A small antibody domain meeting a helical surface has a mixed chemical problem to solve. Here it must cover exposed hydrocarbon while finding partners for glutamates, threonines and asparagines that would otherwise be content in water. The target is MntR, a manganese transport regulator from Ruminococcus, and the binder is a nanobody. The structures are models, and every verdict comes from a prediction of the interface rather than a measured affinity.

The target sequence: MKLCAGQYKYLLTVYELSKTLKTVRSVDIANSLSVTRPSVSKMLKCMARLELIEPEYATSVIMTDLGKETAKNLSVNFNTINTFFTEILKLDEHSAHEQSILFLASFPETTVEKLSAITRNTIKKRHKKAHENNT

The starting nanobody: EVQLVESGGGLVQPGGSLRLSCAASGYDIILAKMGWYRQAPGKGREFVAAIRQLGRTKYADSVKGRFTISRDNSKNTVYLQMNSLRAEDTAVYYCAAEDVFLRRIAYWGQGTQVTVSS

Numbering runs sequentially along each chain, with no antibody scheme. Of the nanobody's three binding loops, CDR1 begins against the target's Asn79, Thr80, Thr83 and Ile123, CDR2 around its Glu87, and CDR3 near its Leu12, Glu16 and Phe78. We compare each step with the reference, the best design so far.

We begin with Gln53His/Leu54Val in CDR2, whose predicted effect on binding is unfavorable. His53 keeps the hydrogen bond to the target's Thr83 and adds a backbone bond to its His127, but the shorter Val54 no longer reaches Arg126. The binder's Arg52 also loses its salt bridge to Glu87, which may outweigh the gain.

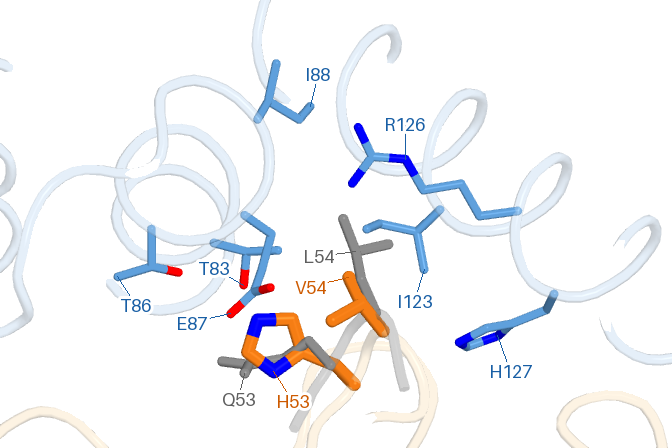
Gln53His/Leu54Val near the target's Thr83, Glu87 and Arg126, with old side chains gray, new ones orange and target residues blue. These views use one predicted model apiece and draw its polar contacts as dashes; the text goes by what most predictions agree on, which may be fewer bonds.

Owing to Leu31Ser/Gln53Tyr, the modelled complex weakens. In CDR1, Leu31 lies against the target's Asn79, Thr80, Thr83 and Arg120, whereas the small, polar serine holds no lasting contact. Tyr53 gives up the Thr83 hydrogen bond to rest on the target's Ile123, and the whole pose shifts.

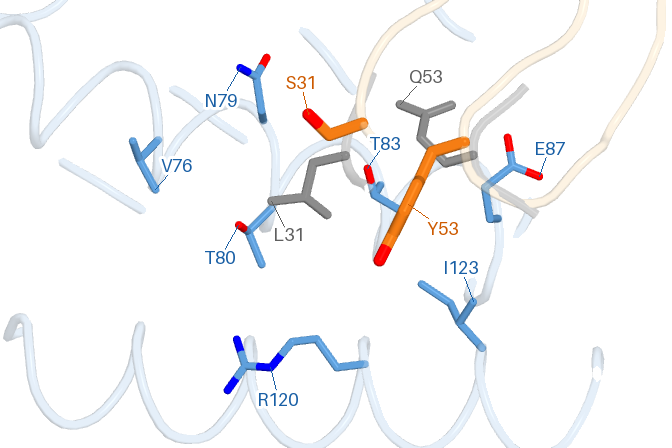
Leu31Ser/Gln53Tyr beside the target's Asn79, Thr83 and Ile123.

Introducing Leu102Asn/Arg104Ser/Tyr107Met in CDR3 is expected to lower binding. Asn102 stays with the target's Glu16 but lets go of its Leu17, and Met107 abandons the tyrosine's contact with Lys19. The binder's Arg104 hardly touches the target to begin with, so lost packing at the other two positions is the likelier cost.

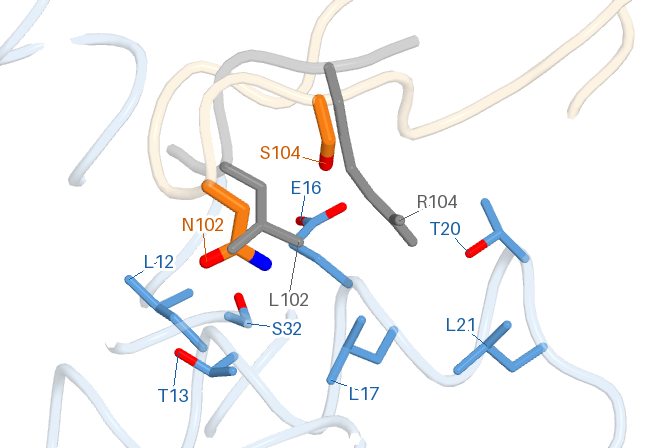
Leu102Asn and Arg104Ser near the target's Glu16 and Leu17.

Predicted binding, given Val100Ser/Phe101Glu/Arg103Lys, drops sharply, and no reliable pose emerges. In the reference, Val100 and Phe101 cover the target's Phe78, the phenylalanine also meets its Leu12, and Arg103 pairs with its Glu93. Burying a carboxylate in that largely nonpolar patch would be expensive, though the three replacements cannot be separated.

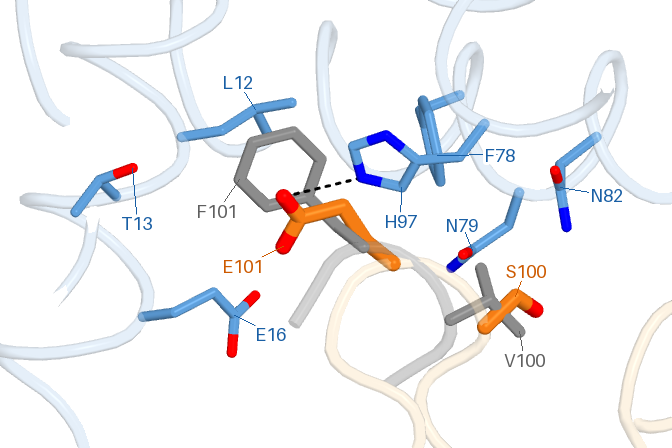
Phe101Glu and Val100Ser by the target's Leu12, Phe78 and His97.

Following Ile30Leu/Phe101Val, the complex is predicted to be more stable. Leu30 meets the target's Ile123 and Lys124, as isoleucine does. Val101 sheds the ring's contacts with the target's Lys9, Thr13 and Ile101, but keeps Leu12, Phe78 and the backbone hydrogen bond to His97, and adds Glu16. A compact hydrophobic group apparently suffices here. Both replacements enter the reference.

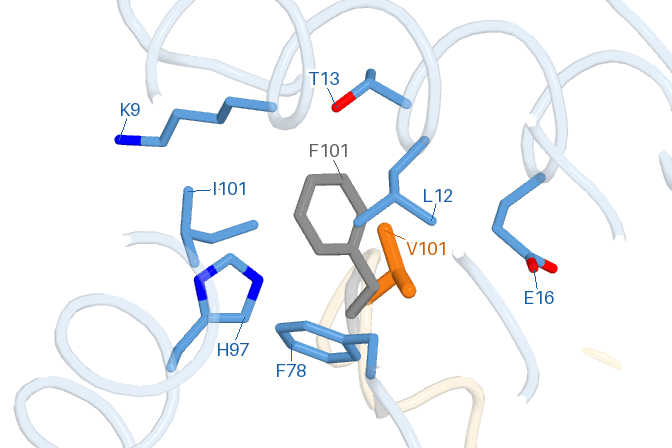
Phe101Val among the target's Leu12, Glu16, Phe78 and His97.

For Arg52Met/Leu54Asn, the computed effect on binding is strongly unfavorable. Arg52 bridges to the target's Glu87 and Glu93, while neutral methionine finds no stable partner. Asn54 hydrogen-bonds to Glu87 but leaves the target's Ile123 and Arg126, and the binder's Gln53 loses its bond to Thr83. A neutral hydrogen bond seems poor compensation for the lost charge pairing.

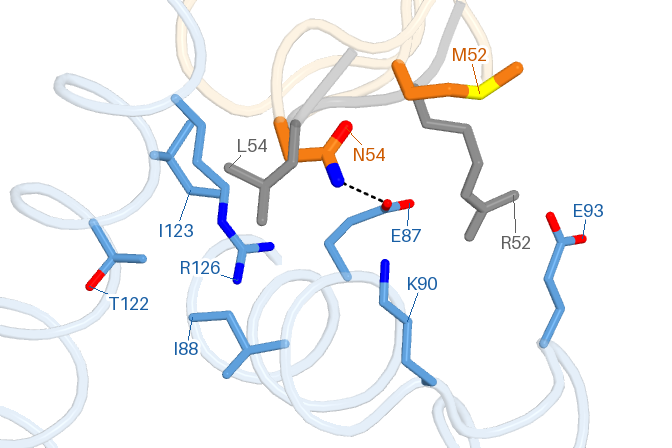
Leu54Asn and Arg52Met near the target's Glu87, Glu93 and Ile123.

With Leu30Val/Leu31Met/Leu102Ile, the modelled complex weakens. Every replacement is hydrophobic, but the shapes differ. Val30 only grazes the target's Ile123 and loses Lys124, Met31 trades the target's Asn79 for Arg120 and Ile123, and Ile102 loses its Thr13. Reach and branching probably matter as well as hydrophobicity.

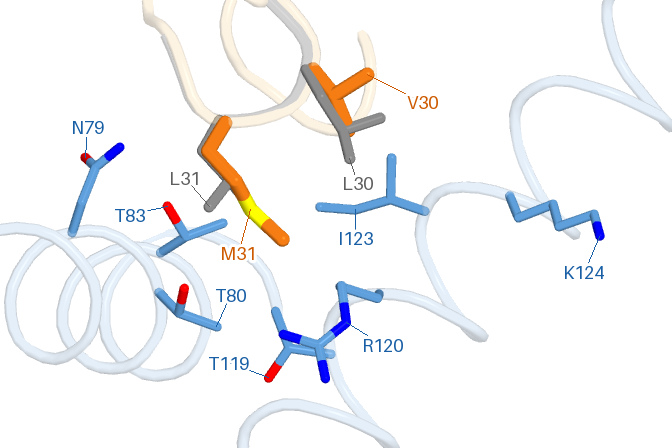
Leu31Met and Leu30Val against the target's Thr80, Arg120 and Ile123.

Introducing Lys33Tyr/Gln53Leu/Leu54Val is predicted to lower binding severely, leaving no trustworthy pose. In the reference, Lys33 in CDR1 forms a salt bridge with the target's Glu93, and Gln53 hydrogen-bonds to its Thr83. Neither new side chain can reproduce its predecessor's bond, a plausible reason for the collapse.

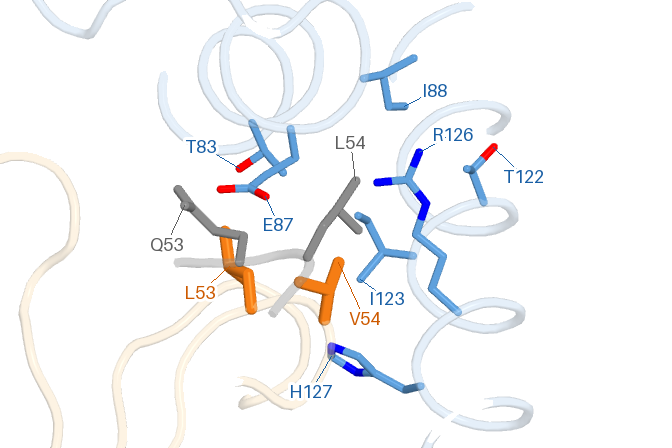
Leu54Val and Gln53Leu by the target's Thr83, Glu87 and Arg126.

Given Leu30Ile/Arg52Ser, expected binding drops. Ile30 keeps the target's Ile123 but loses Lys124. Ser52 can hydrogen-bond to the target's Glu87, yet the salt bridges to Glu87 and Glu93 are gone, which again suggests that this acidic patch prefers a positive partner.

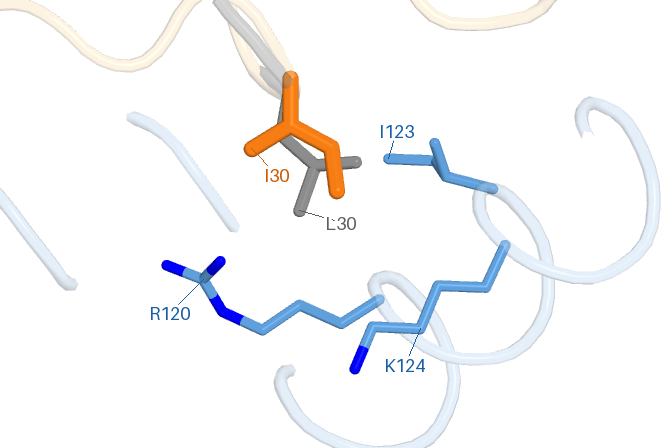
Leu30Ile near the target's Arg120, Ile123 and Lys124.

Following Ala32His/Asp99Ser/Val100Lys, the computed complex is more stable. Asp99 sits close to the target's Glu16, negative against negative, and serine turns that repulsion into a hydrogen bond. His32 reaches the target's Asn79, where alanine makes no lasting contact, and Lys100 leaves Phe78 and Asn79 to hydrogen-bond with Asn82. Charge relief is an appealing explanation, but any of the three may contribute, and all go into the reference.

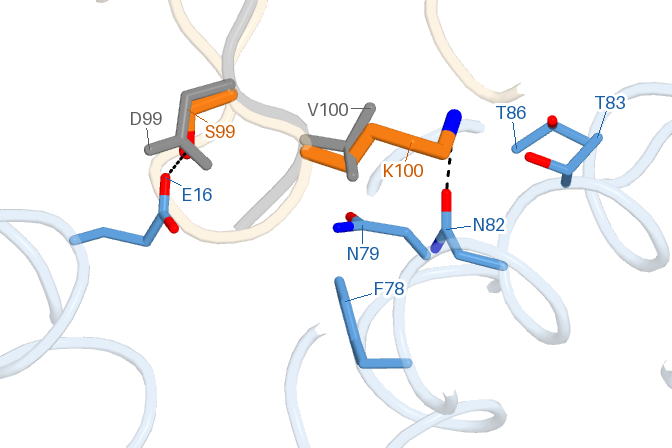
Val100Lys and Asp99Ser near the target's Glu16, Asn79 and Asn82.

The predicted effect of Ser99Asn/Lys100Pro on binding is essentially null. Asn99, also neutral and polar, keeps the hydrogen bond to the target's Glu16. Pro100 exchanges the bond to the target's Asn82 for contact with its Phe78, so the lysine appears dispensable. The reference stays as it is.

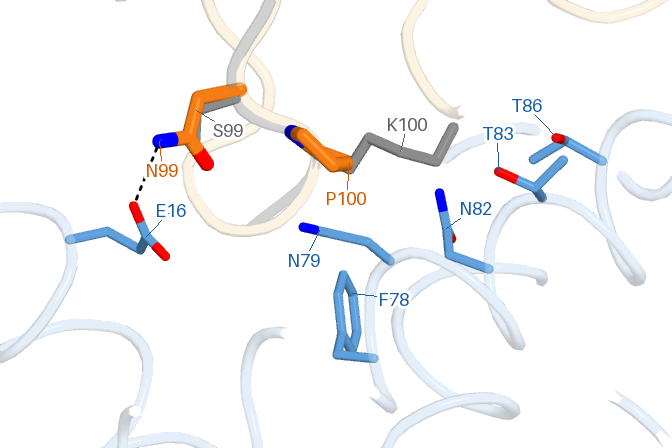
Lys100Pro and Ser99Asn near the target's Glu16, Phe78 and Asn82.

Owing to Asp28Val/Leu30Val/Val101Arg, the modelled complex weakens drastically, with no dependable pose. In the reference, Asp28 just brushes the target's Arg120, Leu30 rests on its Ile123, and Val101 sits against its Leu12 and Phe78. A long, charged arginine probably suits that last site as poorly as glutamate does, though neither is tested alone.

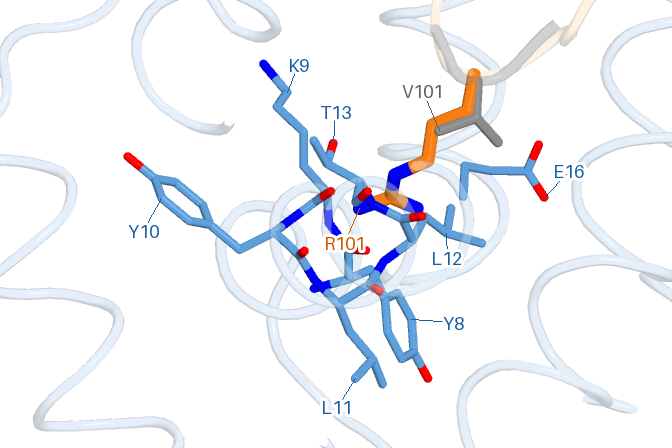
Val101Arg, with the variant laid onto the earlier design's pose, near the target's Lys9, Leu12 and Glu16.

Introducing Leu31Gly/Leu54Val should lower binding, according to the prediction. Gly31 keeps the backbone hydrogen bond to the target's Thr83 but has no side chain to cover Asn79 and Thr80. Val54 retains only the target's Arg126, giving up Glu87, Thr122 and Ile123. Thinner packing in both loops is the likely cause.

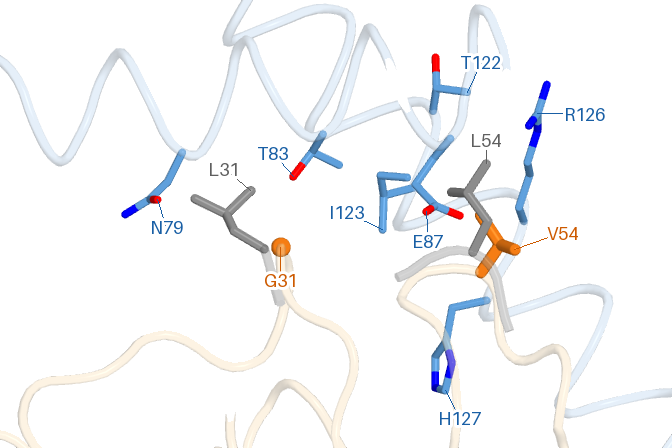
Leu54Val and Leu31Gly near the target's Asn79, Thr83 and Arg126.

Computed binding, given Gln53Phe/Lys100Gly/Tyr107Ala, drops steeply. Phe53 touches the target's Thr83 but cannot supply the amide's hydrogen bond. Gly100 loses the bond to the target's Asn82, and Ala107 loses the tyrosine's bond to Glu16 and its contacts with Lys19 and Thr20. The binder's Leu31 and His32 also come away from Asn79, so the damage spreads beyond the replaced positions.

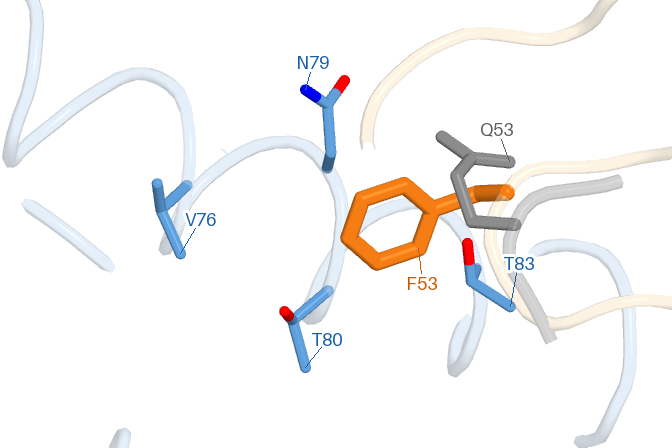
Gln53Phe, with the old binder laid onto the new pose, near the target's Asn79, Thr80 and Thr83.

Following Leu31Glu/Arg52Asp/Ala106Val, the complex is predicted to be far less stable. Glu31 leaves the target's Asn79, Thr80 and Thr83 for a salt bridge with Lys19, on another helix. Asp52 loses both of the arginine's salt bridges, presumably repelled by the target's Glu87 and Glu93. In CDR3, Val106 gains a firmer contact with the target's Thr20, evidently too little to compensate.

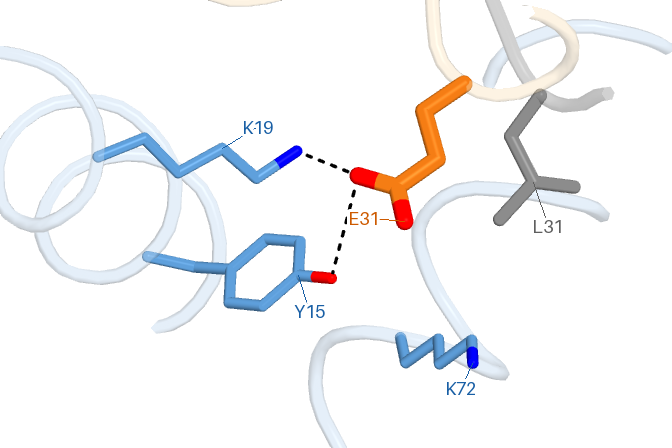
Leu31Glu, with the old binder laid onto the new pose, near the target's Tyr15, Lys19 and Lys72.

For Leu54Ala/Lys100Gly, the predicted effect on binding is favorable. Ala54 gives up the target's Thr122, Ile123 and Arg126 but stays on Glu87 and adds a backbone hydrogen bond to it. Gly100 makes only glancing contacts. Meanwhile the binder's Leu30 gains Arg120 and Lys124, and its Gln53 gains a backbone bond to His127. Smaller side chains may let the loops settle better, and this pair joins the reference. Gly100 is therefore unlikely, by itself, to explain the earlier loss with Phe53 and Ala107.

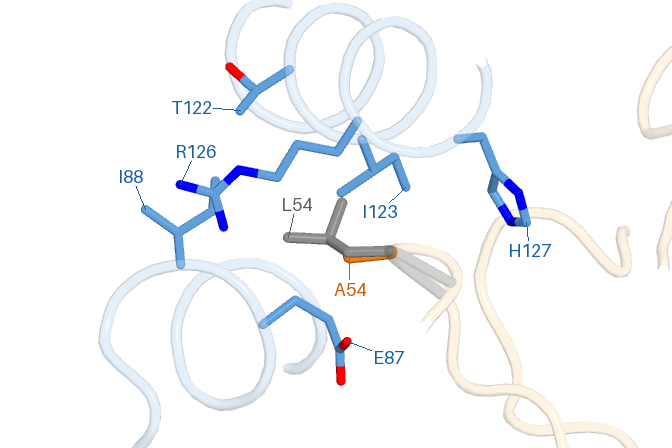
Leu54Ala beside the target's Glu87, Ile123 and Arg126.

With Tyr27Arg/Leu31Ala/Leu102Ile, the modelled complex weakens. In CDR1, Arg27 gains a hydrogen bond to the target's Ser75 and contact with its Val76, where tyrosine only skims Glu16. Ala31 and Ile102 keep their predecessors' partners, while the binder's Tyr107 loses Thr20. These contacts do not clearly explain the outcome.

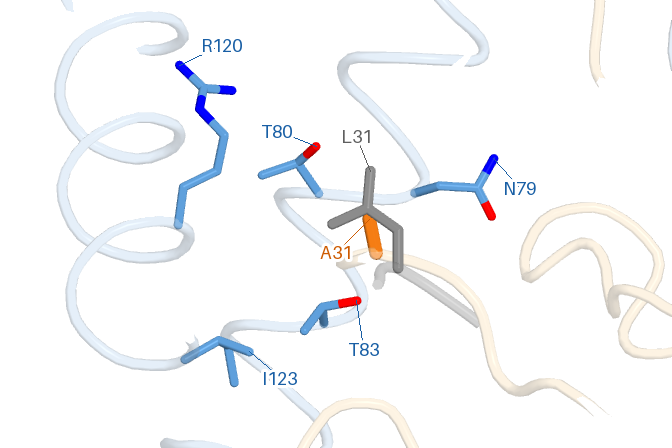
Leu31Ala against the target's Asn79, Thr80 and Thr83.

The best design overall carries Ile30Leu/Ala32His/Leu54Ala/Asp99Ser/Val100Gly/Phe101Val. It is predicted to bind far better than the starting nanobody, and its modelled interface is a confident one.

Its sequence: EVQLVESGGGLVQPGGSLRLSCAASGYDILLHKMGWYRQAPGKGREFVAAIRQAGRTKYADSVKGRFTISRDNSKNTVYLQMNSLRAEDTAVYYCAAESGVLRRIAYWGQGTQVTVSS

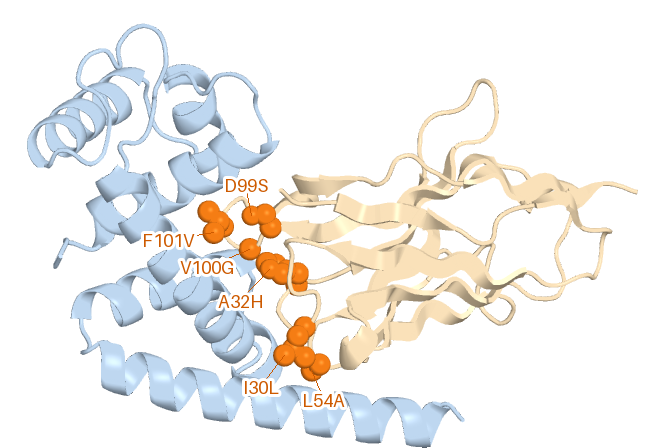
The whole final complex, with the target pale blue, the binder pale orange and side chains that differ from the start as orange spheres.

What does this target want from a binder? Since replacements always come in groups, the answers are inferences. The predictions favor hydrophobic side chains of the right shape: leucine at binder position 30 against the target's Arg120, Ile123 and Lys124, leucine at 31 on its Asn79 and Thr80, a compact valine at 101 on its Leu12 and Phe78, and leucine at 102 on its Glu16 and Leu17.

Around these, they favor matched polar partners. The binder's Arg52 pairs with the target's Glu87 and Glu93, its Gln53 hydrogen-bonds to Thr83, and its Tyr107 to Glu16. Position 99, also beside Glu16, does well with a neutral serine or asparagine. In the best design, the binder's His32 adds contact with Asn79 and its Asp28 pairs with Arg120. Position 100 tolerates varied side chains, and 54 can be as small as alanine, although valine there appears only in designs that lose ground.

The predictions argue against a charge at binder position 101, an acid facing the target's glutamates, removing the positive charge at 52, hydrophobic substitutes for Gln53, and stripping down Leu31. They favor preserving these contacts over adding new ones at their expense.